Biochemist: The target is small ribosomal subunit protein bS6 from Chloroflexota.

Target sequence: MRKYELVFIARPDLEENALGEVIQKVSNWITENNGNIEKIDQWGKRKLAYPIRKQTEGHYVLMNLALPPAFVPELERNLRYLEQVMRFLITQQ

Starting minibinder: GFSREELVEIGKNAVKAAIKAINAGEDEDEARYATIAAFQLIIYYKEGGEGPPPKENARIALRFFKKELKKEDTPEIRKFIKALEFILKQ

Modelled complex:
């Protein structure tokens, strides 16, 4: 187990419930693969410095995670294919 | 100067440092804005156009890290500041 932070930008057109479903899906990937979620922070909808997928805003979410390092590449792969997530970054503590 | 690849890597380390401040409960709003700003700079340099970089993001991050430098002066923070000042001169 190592500690990671995931910050991601979700599509701005997601309503509160839809964003919650995205967060739950990401959470399920983590818990189903021997990970733990230590914190979830929704930072709200923020302006982007330049358009991403023609969007000028996005929902920012921070998740503090504990994961087996071997799962991180699969988590990145899953995030790349999740339509509702526009961009993400994973850092290790 | 700095290459795009160097700025991406420095940006990742800056995000990590700003999130560490968030998790410590220190200047949480400012650290959050700095994280957002640094993340958008990473995206710009990884995917970015050929125009000038988003200077407002550089100013937000620079303000935060100059404040952090006064609390604890480290080579890492000085490197963030140098990179951000380079970006602002583009």

Every structure and outcome here is computed rather than measured.

Binder I42, in helix 2, only grazes target L89. Does I42→Y hurt binding?

Structural biologist: No, it is predicted to help. Tyrosine rests against L89, and binder K12 gains contact with target T91. The larger ring probably fills space that isoleucine leaves open. This variant becomes the parent sequence.

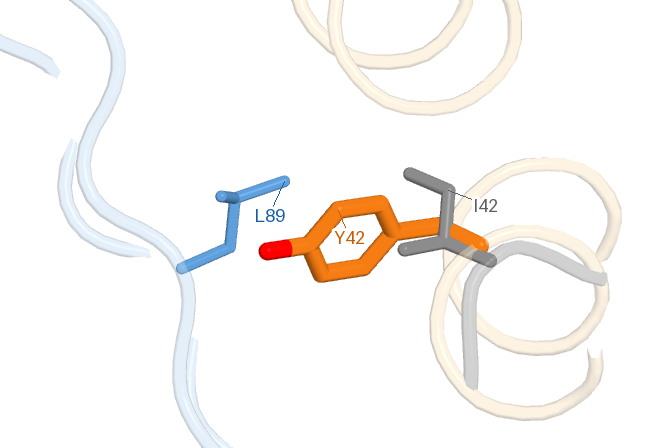
I42→Y beside target L89, with the old side chain gray, the new one orange and target residues blue. The close-ups each come from a single predicted structure, whose polar contacts are dashed; only those that persist from model to model count as bonds in the text.

Biochemist: Binder N23, in helix 1, hydrogen-bonds to target N64. Is N23→H favourable?

Structural biologist: It is predicted to be neutral, so the parent sequence stays. Histidine touches and hydrogen-bonds to target E5 instead, apparently an even trade of polar partners.

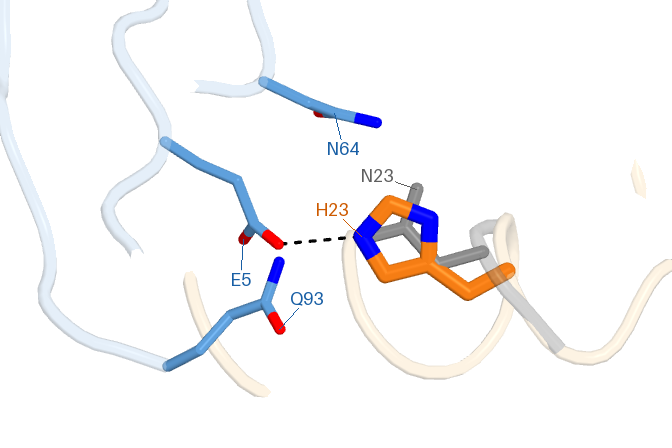
N23→H with target E5, N64 and Q93.

Biochemist: Binder I43, in helix 2, lies against target R87. Does the I43→Q variant bind more tightly than the parent sequence?

Structural biologist: No, predicted binding is weaker, so I43 stays. Glutamine still meets R87 and adds a hydrogen bond to the target's F88 backbone, but binder E47 loses its packing against R87. The new bond may not repay the cost of taking an amide out of water.

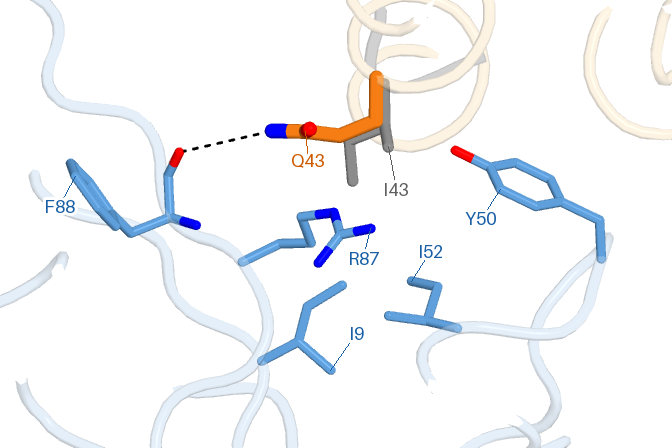
I43→Q with target Y50, I52, R87 and F88.

Biochemist: Binder I36, in helix 2, touches target W43, R46 and Y60. Does I36→V hurt?

Structural biologist: No, modelled binding is essentially unchanged, and I36 remains. The shorter valine keeps W43 and Y60, while binder Y33 picks up the R46 contact, which may compensate.

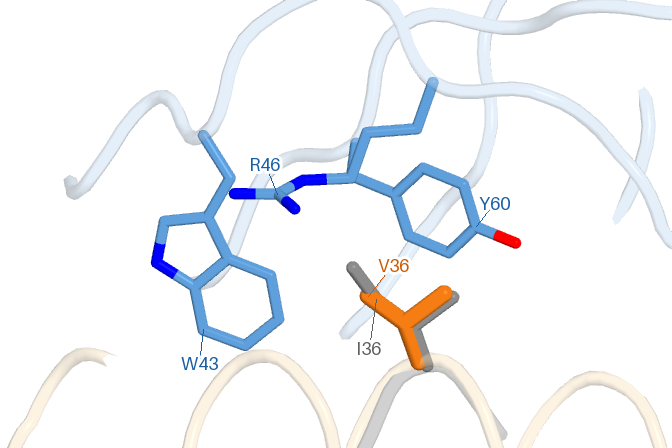
I36→V with target W43, R46 and Y60.

Biochemist: Binder Q40, in helix 2, nestles against target L48 and A49. It hydrogen-bonds to target Y60 and the K47 and A49 backbone, and its own backbone bonds to target Y50. Is Q40→Y a favourable substitution?

Structural biologist: No, it is predicted to be unfavourable, and Q40 stays. Tyrosine touches L48, A49 and Y60, but those hydrogen bonds disappear. Glutamine's amide both donates and accepts, in a geometry that a bulky ring probably cannot reproduce.

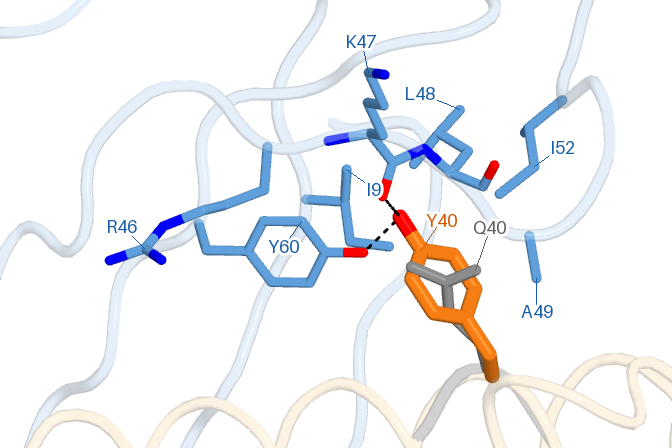
Q40→Y with target K47, L48, A49 and Y60.

Biochemist: Binder Y44, in helix 2, leans on target Y50 and hydrogen-bonds to it through the binder backbone. Does Y44→L tighten binding?

Structural biologist: No, computed binding is about the same, so Y44 remains. Leucine preserves both interactions, suggesting that an aromatic ring is optional here.

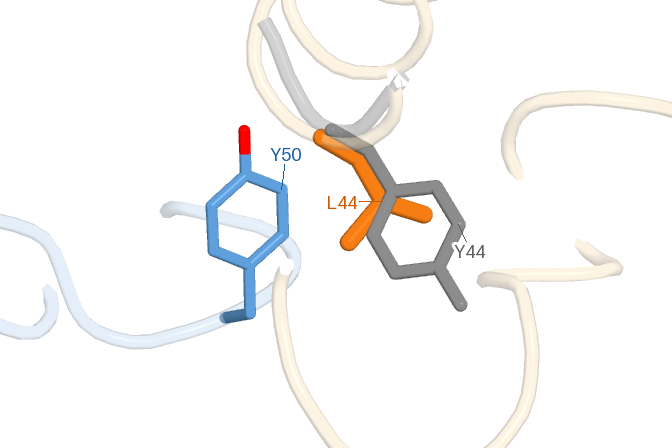
Y44→L beside target Y50.

Biochemist: Binder F39, in helix 2, sits among target strand residues V7, F8, I9, Y60, R87, F88 and L89. Does F39→L hurt binding?

Structural biologist: No, the prediction is essentially unchanged, and F39 stays. Leucine retains V7, I9, Y60 and L89, though binder K12 loses target T91. Covering that hydrophobic core may be enough.

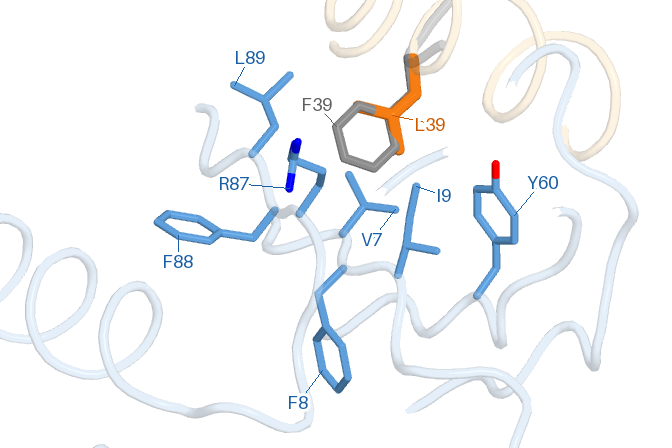
F39→L with target V7, F8, I9, Y60, R87, F88 and L89.

Biochemist: Binder E68, in helix 3, has no lasting contact with the target. Is E68→R favourable?

Structural biologist: Yes, it is predicted to be favourable, and R68 joins the parent sequence. Arginine makes no consistent target contact either, so contacts don't explain the gain. The charge reversal might affect overall electrostatics or the binder's own stability.

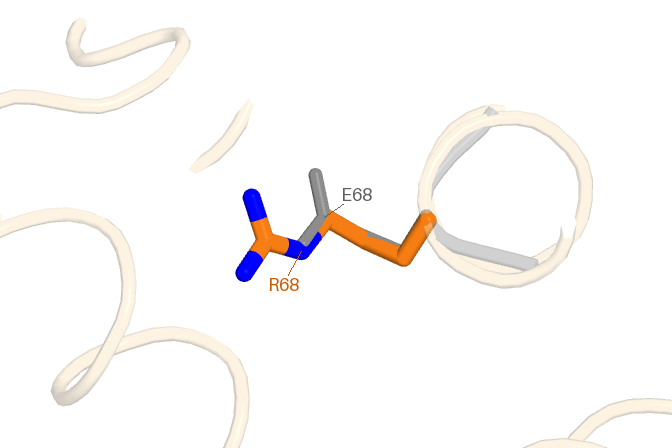
E68→R, with no target residue close enough to draw.

Biochemist: Binder G49, in a loop, also lacks a regular partner on the target. Does the G49→I variant bind more tightly?

Structural biologist: Yes, tighter binding is predicted, and I49 is carried forward. Isoleucine reaches target Y50, and binder Q40 and I43 now press against that ring too. The added hydrophobic side chain likely helps enclose it.

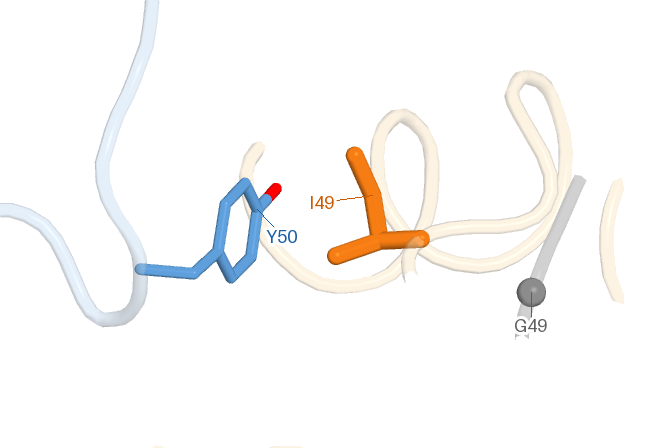
G49→I beside target Y50.

Biochemist: In this parent sequence, binder Y44 still has its packing and backbone hydrogen bond with target Y50. Does Y44→M hurt?

Structural biologist: Yes, it hurts predicted binding, so Y44 stays. Methionine touches target A49 and Y50, but the hydrogen bond goes, and binder Q40 and P54 stop packing against Y50. Leucine keeps that bond in the earlier parent sequence, so the trouble may be a flexible side chain unsettling the local fit.

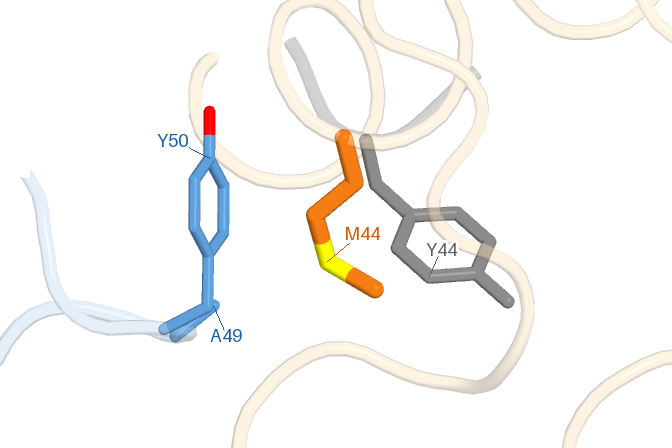
Y44→M with target A49 and Y50.

Biochemist: Back to binder F39, seated on the target patch around V7, I9 and L89. Is F39→W favourable?

Structural biologist: No, predicted binding is far worse, and F39 remains. Tryptophan touches the same residues, while binder R32 gains a salt bridge to target D41 and binder Y33 a hydrogen bond to target R46. Those contacts don't explain the loss. Since leucine is tolerated, I suspect tryptophan is too large to sit comfortably.

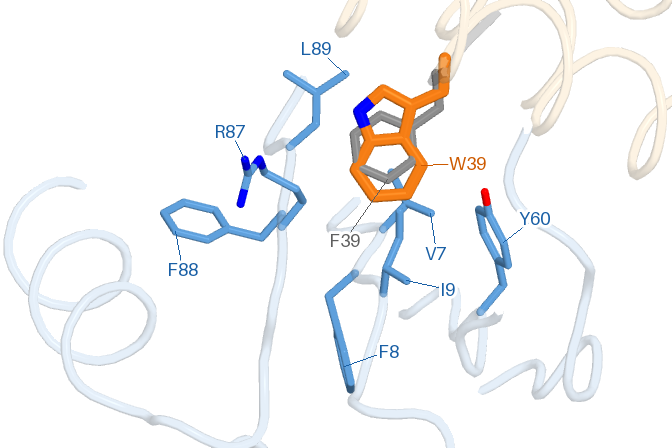
F39→W with target V7, F8, I9, Y60, R87, F88 and L89.

Biochemist: Binder R32, in helix 2, lies on target W43, near the similarly positive target R46. Does R32→K give tighter binding?

Structural biologist: No, modelled binding is essentially unchanged, so R32 stays. Lysine keeps both the W43 contact and the charge near R46, which probably accounts for the tie.

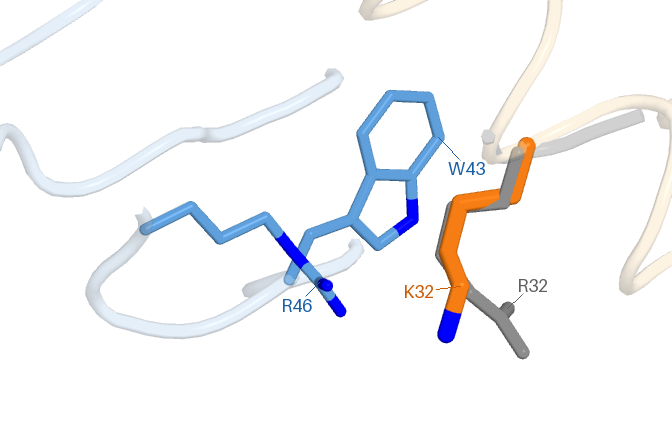
R32→K with target W43 and R46.

Biochemist: Does R32→A, trimming that side chain beside target W43 and R46, hurt binding?

Structural biologist: No, the prediction is again level, and R32 remains. Alanine still touches W43 and removes the like-charge pairing, while binder K12 loses target T91. Neither length nor charge seems decisive, or their effects cancel.

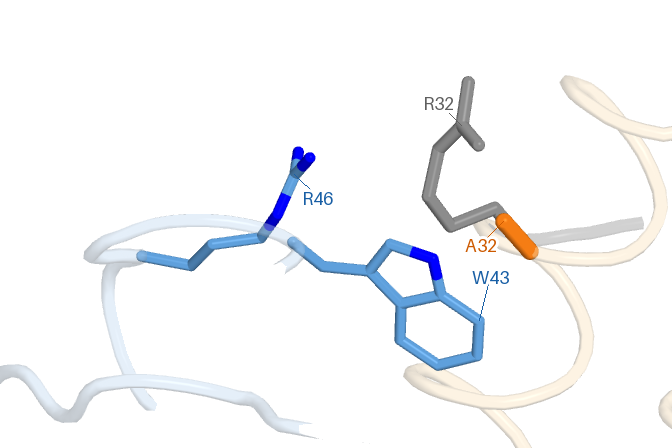
R32→A with target W43 and R46.

Biochemist: Is R32→W favourable at that same contact with target W43?

Structural biologist: No, it is computed to be unfavourable and is not kept. Tryptophan touches target W43 and L62, but binder I22 shifts from W43 to L62, and binder T35 loses W43. Unlike lysine or alanine, the broad ring probably displaces its neighbours.

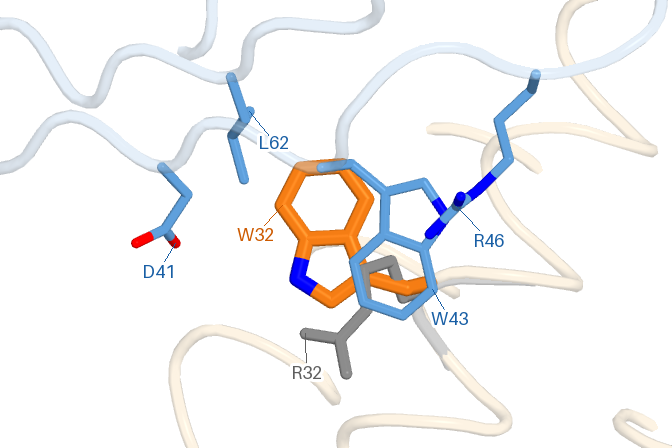
R32→W with target D41, W43, R46 and L62.

Biochemist: Binder I49 rests on target Y50 from its loop. Does the I49→F variant bind more tightly than the parent sequence?

Structural biologist: No, expected binding is about equal, so I49 stays. Phenylalanine also meets Y50, suggesting that either hydrophobic shape can cover it.

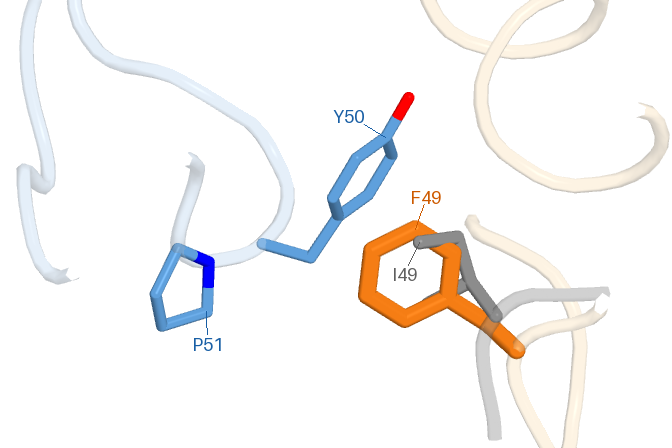
I49→F with target Y50 and P51.

Biochemist: Binder T35, in helix 2, touches target W43. Does T35→V hurt?

Structural biologist: No, predicted binding holds steady, and T35 remains. The similarly shaped valine keeps that contact, so threonine's hydroxyl seems dispensable.

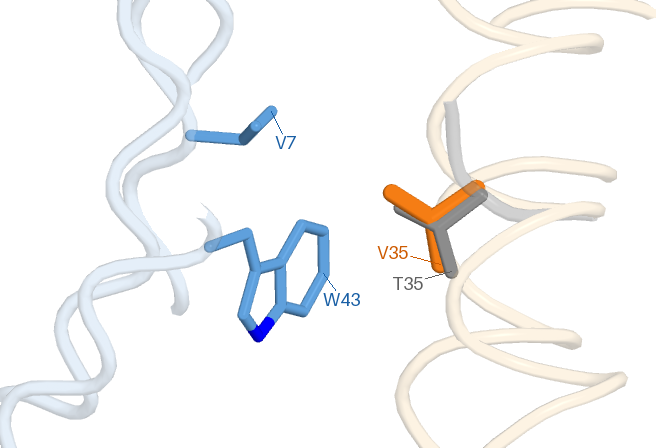
T35→V with target V7 and W43.

Biochemist: Binder K16, in helix 1, touches target T91 and Q93 and hydrogen-bonds to the target's Q92 backbone. Is K16→E favourable?

Structural biologist: It is neutral in the predictions, so K16 stays. Glutamate touches T91 and Q92 without the hydrogen bond, and binder K12 loses T91. These interactions probably contribute little.

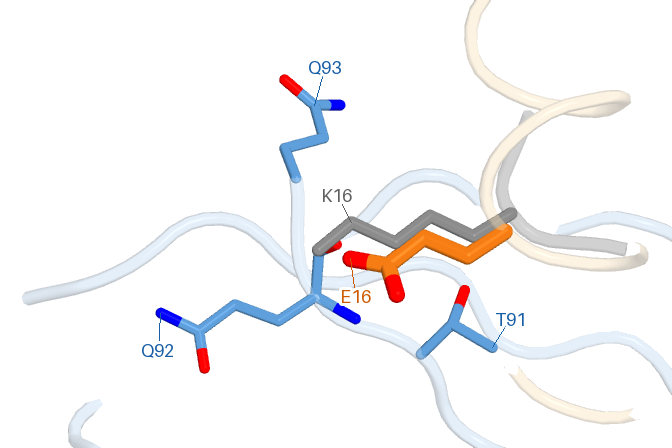
K16→E with target T91, Q92 and Q93.

Biochemist: Binder I19, in helix 1, sits against target E5 and L62. Does I19→L tighten binding?

Structural biologist: No, computed binding is essentially unchanged, and I19 remains. Leucine keeps both partners, presumably by offering similar bulk, although binder K16 loses target Q93 and binder F39 loses target F8.

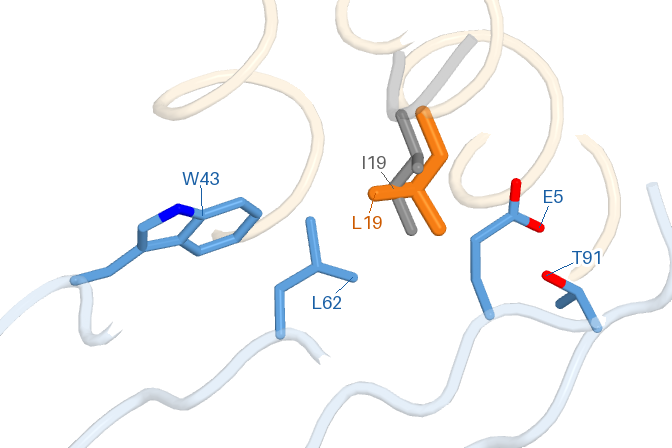
I19→L with target E5, W43, L62 and T91.

Biochemist: Which variant ranks best overall?

Structural biologist: The one carrying I42→Y, E68→R and G49→I. It is predicted to bind far better than the start, with a confidently modelled interface.

Its sequence: GFSREELVEIGKNAVKAAIKAINAGEDEDEARYATIAAFQLYIYYKEGIEGPPPKENARIALRFFKKRLKKEDTPEIRKFIKALEFILKQ

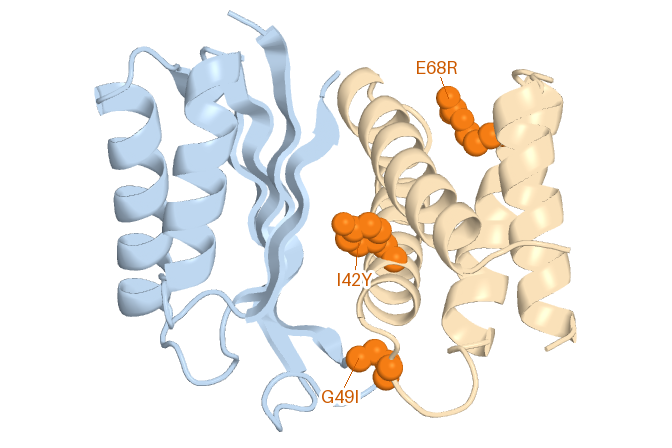
The final complex, with the target pale blue, the binder pale orange and side chains that differ from the start as orange spheres.

Biochemist: What does this target want from a binder?

Structural biologist: The predictions favour an interface carried by binder helix 2. Position 39 suits phenylalanine or leucine against the target's hydrophobic strands, and position 40 suits glutamine, bonding to the target's A49 backbone and Y60. They also favour tyrosine at 42 against target L89 and isoleucine at 43 against target R87.

Around target Y50, they favour isoleucine or phenylalanine at binder position 49, and tyrosine or leucine at 44 with the backbone hydrogen bond intact. Away from the interface, arginine outranks glutamate at 68, for unclear reasons. Binder positions 16, 19, 23, 35 and 36 tolerate the substitutions tried.

They argue against tryptophan at 32 and especially 39, tyrosine at 40, glutamine at 43 and methionine at 44. Added bulk seems to pay where a side chain falls short of the target, and to cost where it disturbs an existing fit.